# Side-chain swaps in a minibinder against a Pedobacter DUF4304 protein

The target, a DUF4304 domain-containing protein from Pedobacter (possibly one domain of it): MSSRDIFLAACNQINDGLAEFGFKASQKGACLKKISADKDLTFEISFQSSTLNSNGYVKLLAHIQITSKRLKKWLKVQTNDVYSNDMIYANQLGYISPSQEWKSWNVFGISQEKTIAEVVNTLKAYAIPIFNLFEDINEAIQFLMTNGTKFNRYTAPSLTPLAFMLCMASKEQAQQFFDNYLMNAPGKKQLLNLYKELEAGKTVDLMHAEFVDAFAIKLAFMQGLKIKERP

The starting minibinder, 89 residues long: MKIDEFVERLKKVLGKDYSLEAFENEDTVFFYVMDKKSGAMVMFSKKKDKDIDERSIDIDDPMKIISLYVDEEIKDKVKKLYDKVLKES

The predicted pose of the binder on its target:
Amino acid sequence: MSSRDIFLAACNQINDGLAEFGFKASQKGACLKKISADKDLTFEISFQSSTLNSNGYVKLLAHIQITSKRLKKWLKVQTNDVYSNDMIYANQLGYISPSQEWKSWNVFGISQEKTIAEVVNTLKAYAIPIFNLFEDINEAIQFLMTNGTKFNRYTAPSLTPLAFMLCMASKEQAQQFFDNYLMNAPGKKQLLNLYKELEAGKTVDLMHAEFVDAFAIKLAFMQGLKIKERP
Amino acid sequence: MKIDEFVERLKKVLGKDYSLEAFENEDTVFFYVMDKKSGAMVMFSKKKDKDIDERSIDIDDPMKIISLYVDEEIKDKVKKLYDKVLKES
């Protein structure tokens, strides 16, 4: 049995453990997708195999993602077709769970059943509740404006859903999400410096990313969100 | 270049301060570079070269950097390290 066969078998066993949640499998079990009731959102769990697998181990990496057709269309309009990303939120499973770090699992050998159960339980406990929150868009908006991306005590703050808030929420709600993020953001100085440069007349270049959240700052500026400078 | 060879060359250039792992799906290889000190990570991906060997990549094609898990500071370092791999190939 090849490392690929072991990996795909593990993916399908994980899929079986999640059967109650209504995902449809693709990529021979390595990708699980579920569509929201209004058909706009896609909830995805995807698995990747290490390229360095051996007789002693087969590493499996798990990611989650939430995307929106409406967000994709909205971003294309707002950026004159320059940008068409559909992502509301994405993360690696370890970063949303108690480990709070990059995490993969060895799905080979005598411990395989226990390891698969751990992946399933981690997905059930930490990924599924995030997906369920977004099933009700108004609830998701209220949560994000109040808590940011602190979906549980392990998740880090992220600016990634700002485009979703600008697209789906009121400007006041998006402003509150933005303000709350900036209050305690690591790298706050970098974010604020870019925003001030844009206010001073710097050309908005959506194809250039000065840093991870540069696009979000540019979008915030284009959409008329405000910042307050405080010592 | 074979994926294993590329990984070995990039590990050599990265040195002890970074870790590198490579993961794949059907058509893409994903390279995850982590700064061991900070835990910051950058990911870049490359399409598999199915015309030659599905275990190969064309290192001359531009890398696609995806910043979902990353500290921005290491993005420039990874680009410079990748350029060094190109010159040594």
């Amino acid at each position: 049995m090849s490392s690929r066969d072991i990996f795909l078998a593990a993916c399908n066993q994980i899929n079986d453990g999640l059967a109650e949640f209504g995902f449809k499998a693709s990529q021979k079990g390595a990708c699980l997708k579920k569509i929201s009731a209004d058909k706009d959102l896609t909830f995805e769990i995807s698995f990747q195999s290490s390229t360095l697998n051996s007789n002693g181990y087969v590493k499996l990496l798990a990611h989650i993602q939430i995307t929106s057709k409406r967000l994709k269309k909205w971003l294309k309009v707002q950026t004159n077709d320059v940008y068409s990303n559909d992502m509301i939120y994405a993360n690696q499973l370890g970063y949303i769970s108690p480990s709070q770090e990059w995490k993969s699992w060895n799905v080979f050998g005598i411990s395989q059943e226990k390891t698969i159960a751990e992946v399933v339980n981690t997905l059930k406990a930490y990924a599924i509740p995030i997906f369920n929150l977004f099933e009700d868009i108004n609830e998701a908006i209220q949560f994000l404006m109040t808590n940011g991306t602190k979906f549980n005590r392990y998740t880090a703050p992220s600016l990634t859903p700002l485009a979703f808030m600008l697209c789906m929420a009121s400007k006041e709600q998006a402003q509150q999400f933005f303000d709350n993020y900036l209050m305690n953001a690591p790298g706050k100085k970098q974010l604020l410096n870019l925003y001030k440069e844009l206010e001073a007349g710097k050309t908005v270049d959506l194809m250039h990313a000065e840093f991870v959240d540069a696009f979000a700052i540019k979008l915030a500026f284009m959409q008329g969100l405000k910042i307050k400078e405080r010592p | 270049m074979k994926i294993d060879e590329f990984v070995e060359r990039l590990k050599k250039v990265l040195g002890k301060d970074y870790s590198l792992e490579a993961f794949e799906n059907e058509d893409t290889v994903f390279f995850y570079v982590m700064d061991k000190k900070s835990g910051a990570m950058v990911m870049f991906s490359k399409k598999k070269d199915k015309d030659i060997d599905e275990r190969s990549i064309d290192i001359d094609d531009p890398m696609k950097i995806i910043s979902l898990y990353v500290d921005e500071e290491i993005k420039d370092k990874v680009k410079k390290l990748y350029d060094k791999v190109l010159k040594e190939s």

The site centres on a target strand carrying Gln48, Ser49 and Ser50, followed by Thr51 in a loop, with Lys59, Leu61, His63 and Trp102 nearby. The binder's first strand pairs with this edge through backbone hydrogen bonds, and its sheet lays side chains across the neighbouring surface.

All structures and binding outcomes here are computer predictions, and none has been measured. Each mutant is compared with the parent, the best design so far, and swaps always refer to binder residues.

## 1. Positions 21 and 55

With p.Glu21Val/p.Arg55Leu, computed binding goes down sharply. In the parent, Glu21 on the first strand forms a salt bridge with target Lys59 and a hydrogen bond with target Trp102, while loop residue Arg55 bonds to the backbone of target Thr51. Hydrocarbon side chains can do none of this, which may explain why the mutant has no reliable placement.

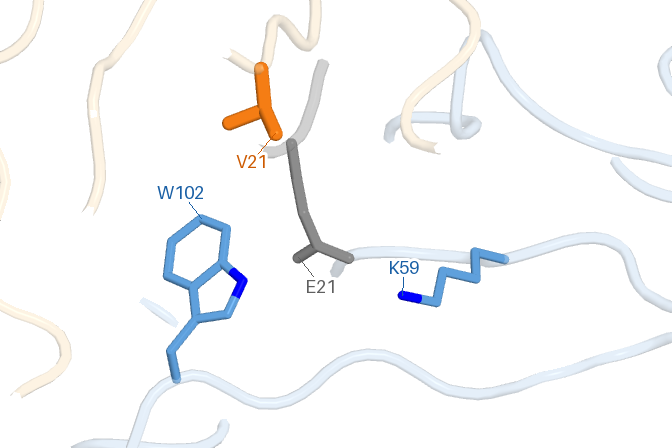
The p.Glu21Val swap on the parent's pose near target Lys59 and Trp102, with the old side chain gray, the new one orange and target residues blue. These views use one predicted model apiece and draw its polar contacts as dashes; a bond that most other predictions lack is treated as absent in the text.

## 2. Positions 4, 24, 32 and 55

The mutant p.Asp4Ser/p.Glu24Asp/p.Tyr32Val/p.Arg55Lys takes computed binding far down. Its docking is uncertain. Tyr32, on the second strand, hydrogen-bonds to target Gln48 and His63 and rests against target Leu61 and Trp102. Valine lacks both ring and hydroxyl, making it a likely cause, though the shortening of Glu24 beside target Thr51 could also matter.

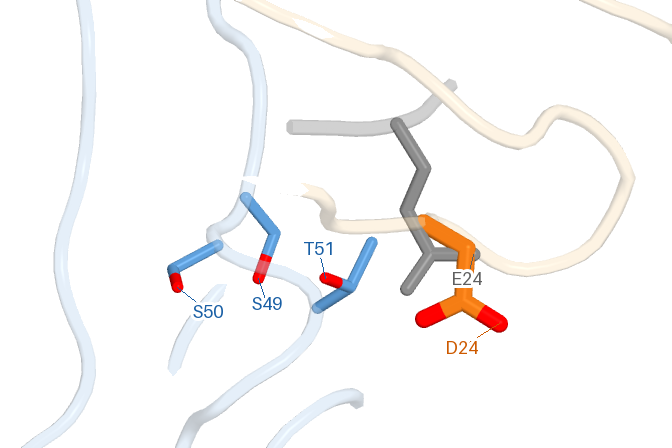
The p.Glu24Asp swap on the parent's pose, with target Ser49, Ser50 and Thr51.

## 3. Positions 23 and 24

After p.Phe23Tyr/p.Glu24Leu, computed binding drops steeply. The parent's Phe23 lies across target Gln48, Ser49, Ser50, Lys59 and Leu61, and its Glu24 pairs backbones with target Ser49. Leucine keeps that backbone but puts a greasy group beside a polar edge. No clear complex emerges to separate the two swaps.

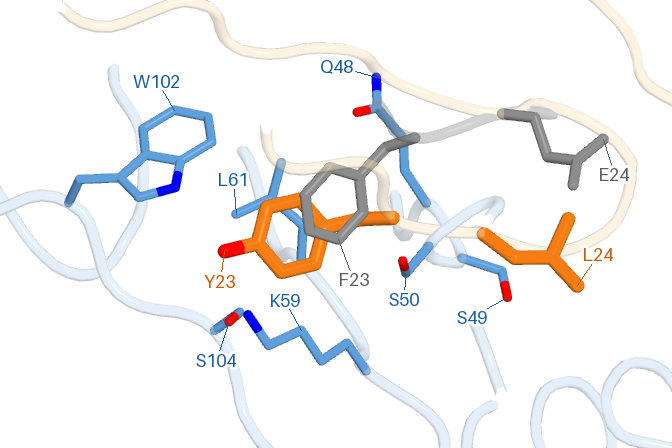
The p.Phe23Tyr/p.Glu24Leu swaps on the parent's pose, with target Gln48, Ser49, Lys59 and Leu61.

## 4. Positions 21, 30 and 72

For p.Glu21Met/p.Phe30Tyr/p.Glu72Arg, computed binding goes down heavily. Phe30 leans on target Gln48, and Glu72, in the second helix, only grazes the target. The mutant finds no settled position. As in mutant 1, losing the charge that pairs with target Lys59 is a plausible contributor.

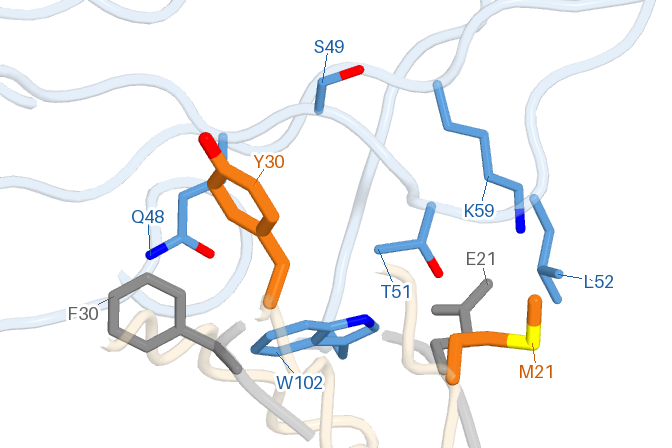
The p.Glu21Met/p.Phe30Tyr swaps on the parent's pose, with target Gln48, Lys59 and Trp102.

## 5. Positions 23 and 56

With p.Phe23Tyr/p.Ser56Thr, computed binding goes up, and this mutant becomes the parent. The binder shifts, and Tyr23 keeps the phenylalanine's contacts while also reaching target Trp102. A ring with a polar tip seems suited to this partly polar surface. Loop position 56 makes no lasting contact either way, but may act indirectly. Since tyrosine is tolerated here, suspicion for mutant 3 moves to Leu24.

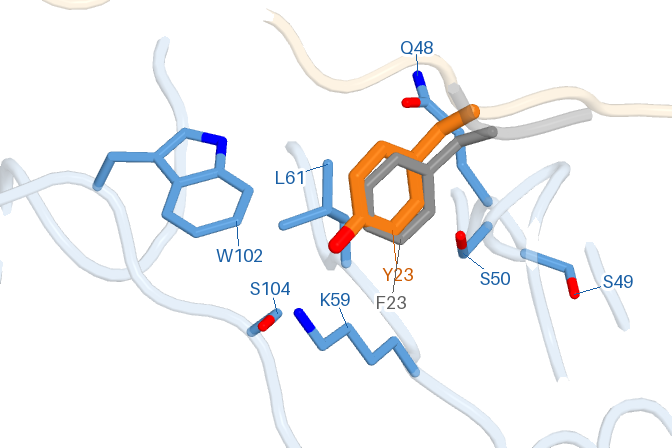
The p.Phe23Tyr swap, with target Gln48, Lys59, Leu61, Trp102 and Ser104.

## 6. Positions 32, 55, 72 and 75

The swaps p.Tyr32Glu/p.Arg55Lys/p.Glu72Asp/p.Lys75Glu send computed binding far down. No dependable arrangement is found. Glutamate at 32 would put a charge where a ring covered target Leu61 and Trp102, and position 75 reverses its charge beside target Val212. Loss of the ring, shared with mutant 2, is the simplest reading.

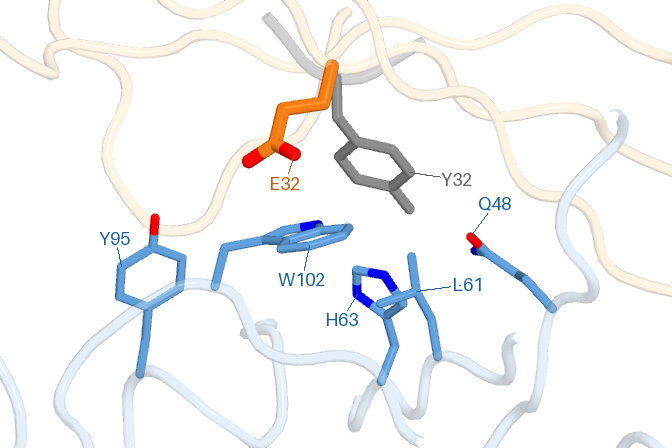
The p.Tyr32Glu swap on the parent's pose, with target Gln48, Leu61, His63 and Trp102.

## 7. Positions 55, 67 and 79

Computed binding falls sharply with p.Arg55Lys/p.Ser67Asn/p.Lys79Phe. In the parent, loop residues Arg55 and Ser67 merely brush target Thr51 and Val212 respectively, and helical Lys79 has no regular partner. These contacts do not explain why the docking becomes uncertain.

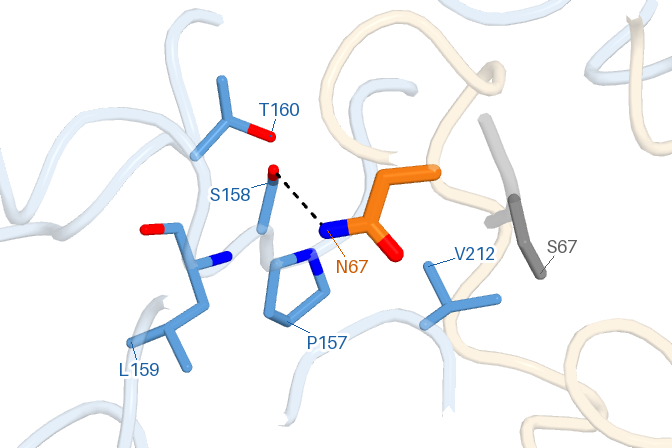
The p.Ser67Asn swap, with target Pro157, Ser158, Leu159, Thr160 and Val212.

## 8. Positions 23, 34, 64 and 84

In p.Tyr23Trp/p.Met34Arg/p.Lys64Glu/p.Lys84Glu, computed binding goes down a long way. The complex is poorly defined. Tryptophan may be too bulky for the space Tyr23 fills, and arginine puts a charge where Met34, on the second strand, lay against target Trp102. Neither lysine has a stable target contact.

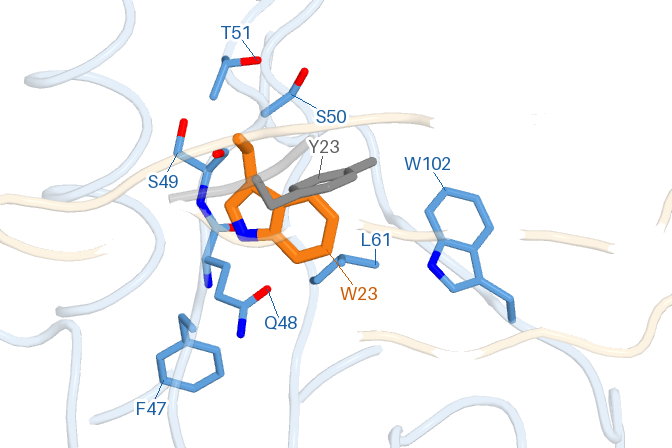
The p.Tyr23Trp swap on the parent's pose, with target Gln48, Ser49, Leu61 and Trp102.

## 9. Positions 22, 25 and 79

Introducing p.Ala22Glu/p.Asn25Asp/p.Lys79Arg lowers computed binding greatly. Ala22 sits against target Thr51 and hydrogen-bonds to it through the backbone, whereas the other two positions make little or no contact. A long, charged side chain could disturb that close pairing, although the mutant's placement is too uncertain to confirm it.

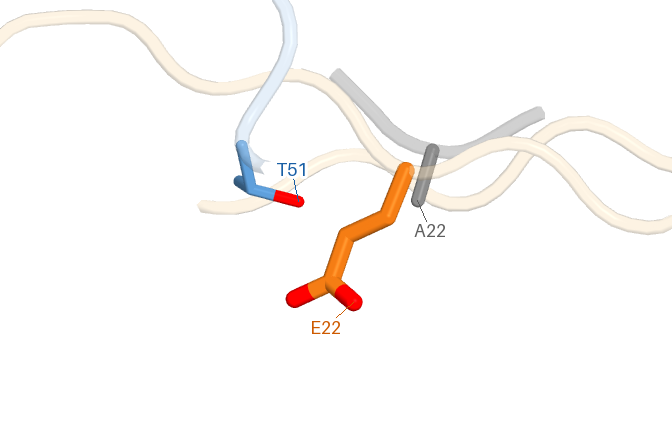
The p.Ala22Glu swap beside target Thr51.

## 10. Positions 23 and 69

With p.Tyr23Trp/p.Tyr69Phe, computed binding again drops steeply. Loop residue Tyr69, which touches target Ala156, loses only its hydroxyl. The larger ring at 23 recurs from mutant 8, as does the lack of a credible docking, which strengthens the case for crowding.

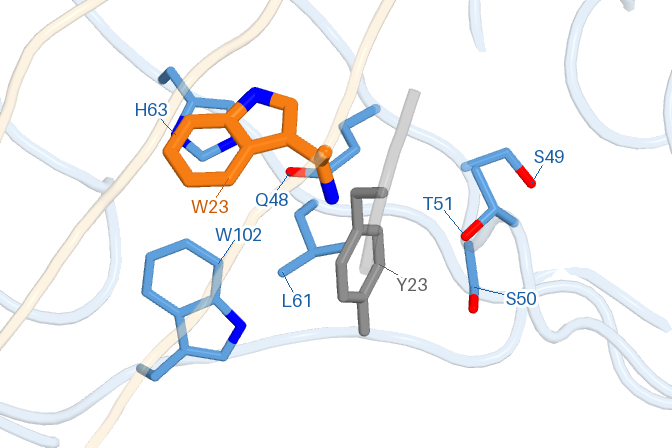
The p.Tyr23Trp swap, with target Gln48, Ser50, Leu61, His63 and Trp102.

## 11. Positions 3, 4, 10 and 63

The mutant p.Ile3Val/p.Asp4Glu/p.Leu10Met/p.Met63Asn takes computed binding up and becomes the parent. In the first helix, the longer Glu4 reaches target Leu52, Val3 grazes target Thr51, and Met10 stays out of contact. Loop residue Asn63 hydrogen-bonds to target Val82 and Ser84, where methionine had no steady partner; an amide is well suited to exposed backbone.

The binder also shifts. Its Asp60 meets target His208 and Ala209 and its Pro62 meets target Tyr83, while Tyr23 leaves target Trp102 and Tyr32 stops packing against target His63. The new loop contacts may outweigh these losses, but no single swap can take the credit.

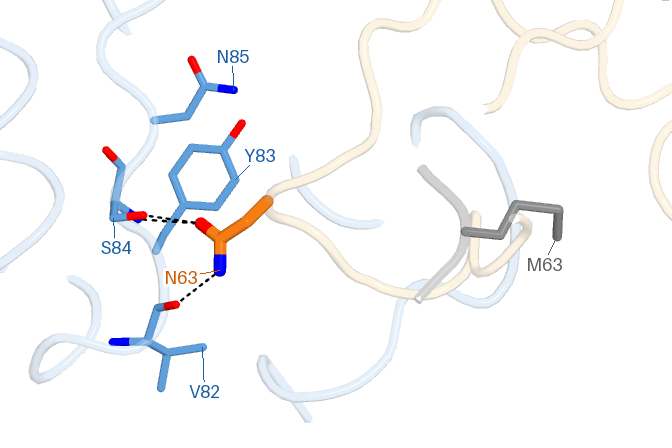
The p.Met63Asn swap, with the old binder laid onto the new pose beside target Val82, Tyr83, Ser84 and Asn85.

## 12. Positions 23, 55, 69 and 72

For p.Tyr23Trp/p.Arg55Lys/p.Tyr69Phe/p.Glu72Gly, computed binding goes down. Trp23 is accommodated this time and touches more of the target, but Glu21 loses its salt bridge to target Lys59, perhaps displaced by the larger ring. Phe69 moves to target Tyr95, giving up the tyrosine's hydrogen bonds to target His63 and Gln92. Gly72 loses the glutamate's hold on target Phe211 and Val212, and position 55 is out of contact throughout.

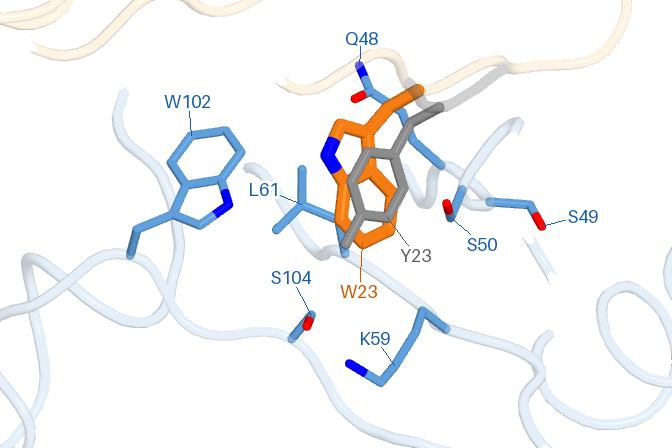
The p.Tyr23Trp swap, with target Gln48, Lys59, Leu61, Trp102 and Ser104.

## 13. Positions 4, 24, 26 and 72

Computed binding goes far down with p.Glu4Asp/p.Glu24Leu/p.Glu26Val/p.Glu72Asn. Four glutamates are replaced, among them those touching target Leu52, Thr51 and Val212, and no trustworthy placement remains. Leu24 repeats from mutant 3, though shorter side chains at 4 and 72 may also cost contacts.

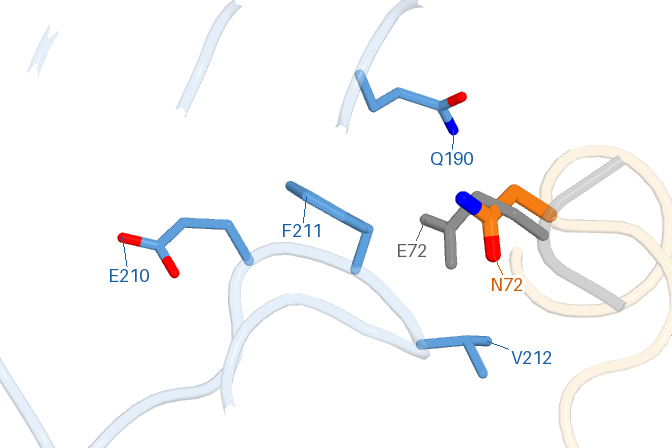
The p.Glu72Asn swap on the parent's pose, with target Glu210, Phe211 and Val212.

## 14. Positions 4, 23, 63 and 68

The combination p.Glu4Asp/p.Tyr23Phe/p.Asn63Phe/p.Leu68Lys brings computed binding down sharply. The binder docks differently, with Phe23 against target Ser46, Gln48 and His63. Asp4 loses target Leu52, Lys68 loses the leucine's contact with target Asn91, and Phe63 cannot make the asparagine's side-chain hydrogen bonds. Several anchors probably give way together.

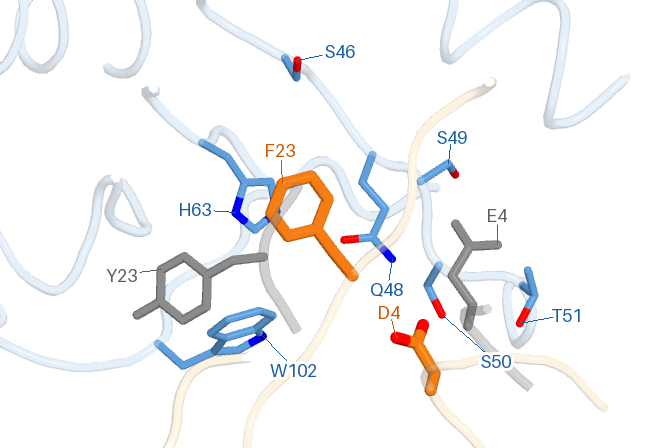
The p.Tyr23Phe/p.Glu4Asp swaps, with the old binder laid onto the new pose near target Ser46, Gln48, Thr51 and His63.

## 15. Positions 13, 43 and 74

With p.Val13Ala/p.Met43Ala/p.Ile74Leu, computed binding goes up, giving a new parent. These positions, in the first helix, third strand and second helix, make no sustained target contact, so the effect is presumably indirect, perhaps through repacking of the binder. Tyr23 gains a hydrogen bond to target Ser104, and Pro62 reaches target Asn85 and Met207. Meanwhile, Tyr32 loses its bond to target His63, and Asp60 releases target His208 and Ala209.

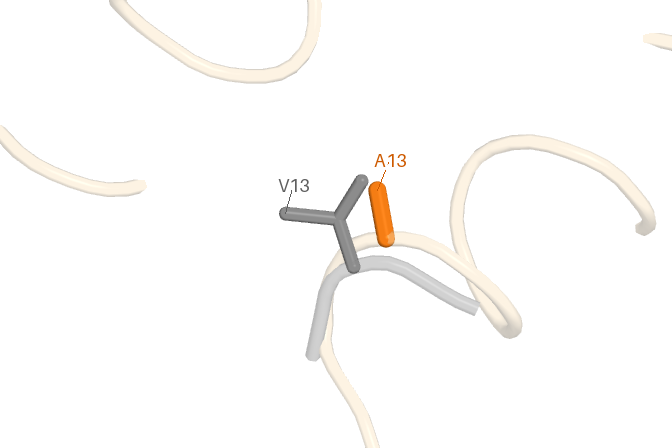
The p.Val13Ala swap, with no target residue close enough to be drawn.

## 16. Positions 3, 21, 34 and 70

After p.Val3Asn/p.Glu21Gln/p.Met34Arg/p.Val70Thr, computed binding falls steeply. The docking is unresolved. Gln21 cannot form the salt bridge with target Lys59, Arg34 again replaces the methionine on target Trp102, and Thr70 brings a hydroxyl to a loop contact with hydrophobic target Phe211 and Val212. Any of these could contribute.

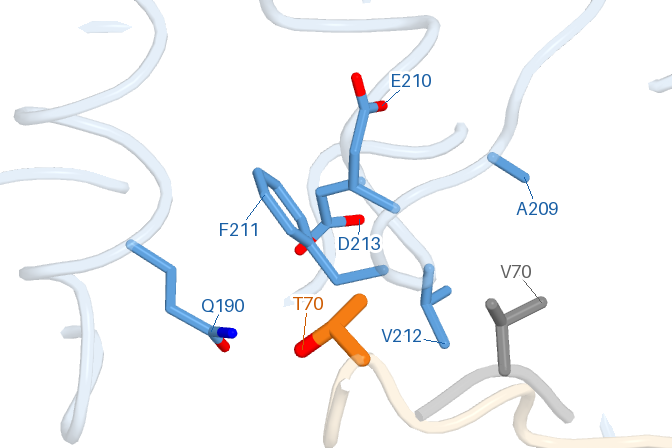
The p.Val70Thr swap on the parent's pose, with target Glu210, Phe211 and Val212.

## The resulting design and what the target wants

The best design is mutant 15, which also carries the swaps of mutants 5 and 11. Its computed binding is far above that of the start, and its interface is confidently predicted.

Its sequence: MKVEEFVERMKKALGKDYSLEAYENEDTVFFYVMDKKSGAMVAFSKKKDKDIDERTIDIDDPNKIISLYVDEELKDKVKKLYDKVLKES

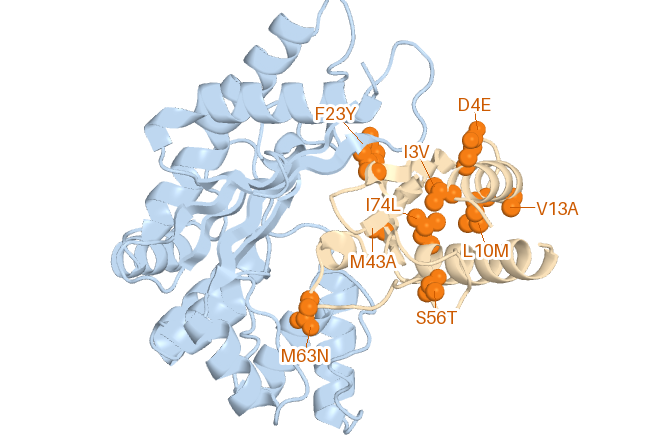
The final complex, with the target pale blue, the binder pale orange and side chains that differ from the start as orange spheres.

Because every mutant combines swaps, preferences at single positions are inferences. The predictions favor a binder strand paired with target Ser49 and Thr51, carrying an acid at 21 for target Lys59, a small residue at 22 and glutamate at 24. Tyrosine at 23 offers a ring for target Leu61 and a hydroxyl for target Ser104. Behind this strand, Tyr32, Met34 and Met41 cover target Trp102 with uncharged side chains.

At the edges, the predictions favor Glu4 reaching target Leu52, and a binder loop with polar Asn63 at target Asn85, Tyr69 at target His63 and hydrophobic Val70 at target Phe211 and Val212. The swaps to avoid, each seen only in mutants with lower computed binding, are an uncharged residue at 21, tryptophan at 23, leucine at 24, loss of the ring at 32 and arginine at 34.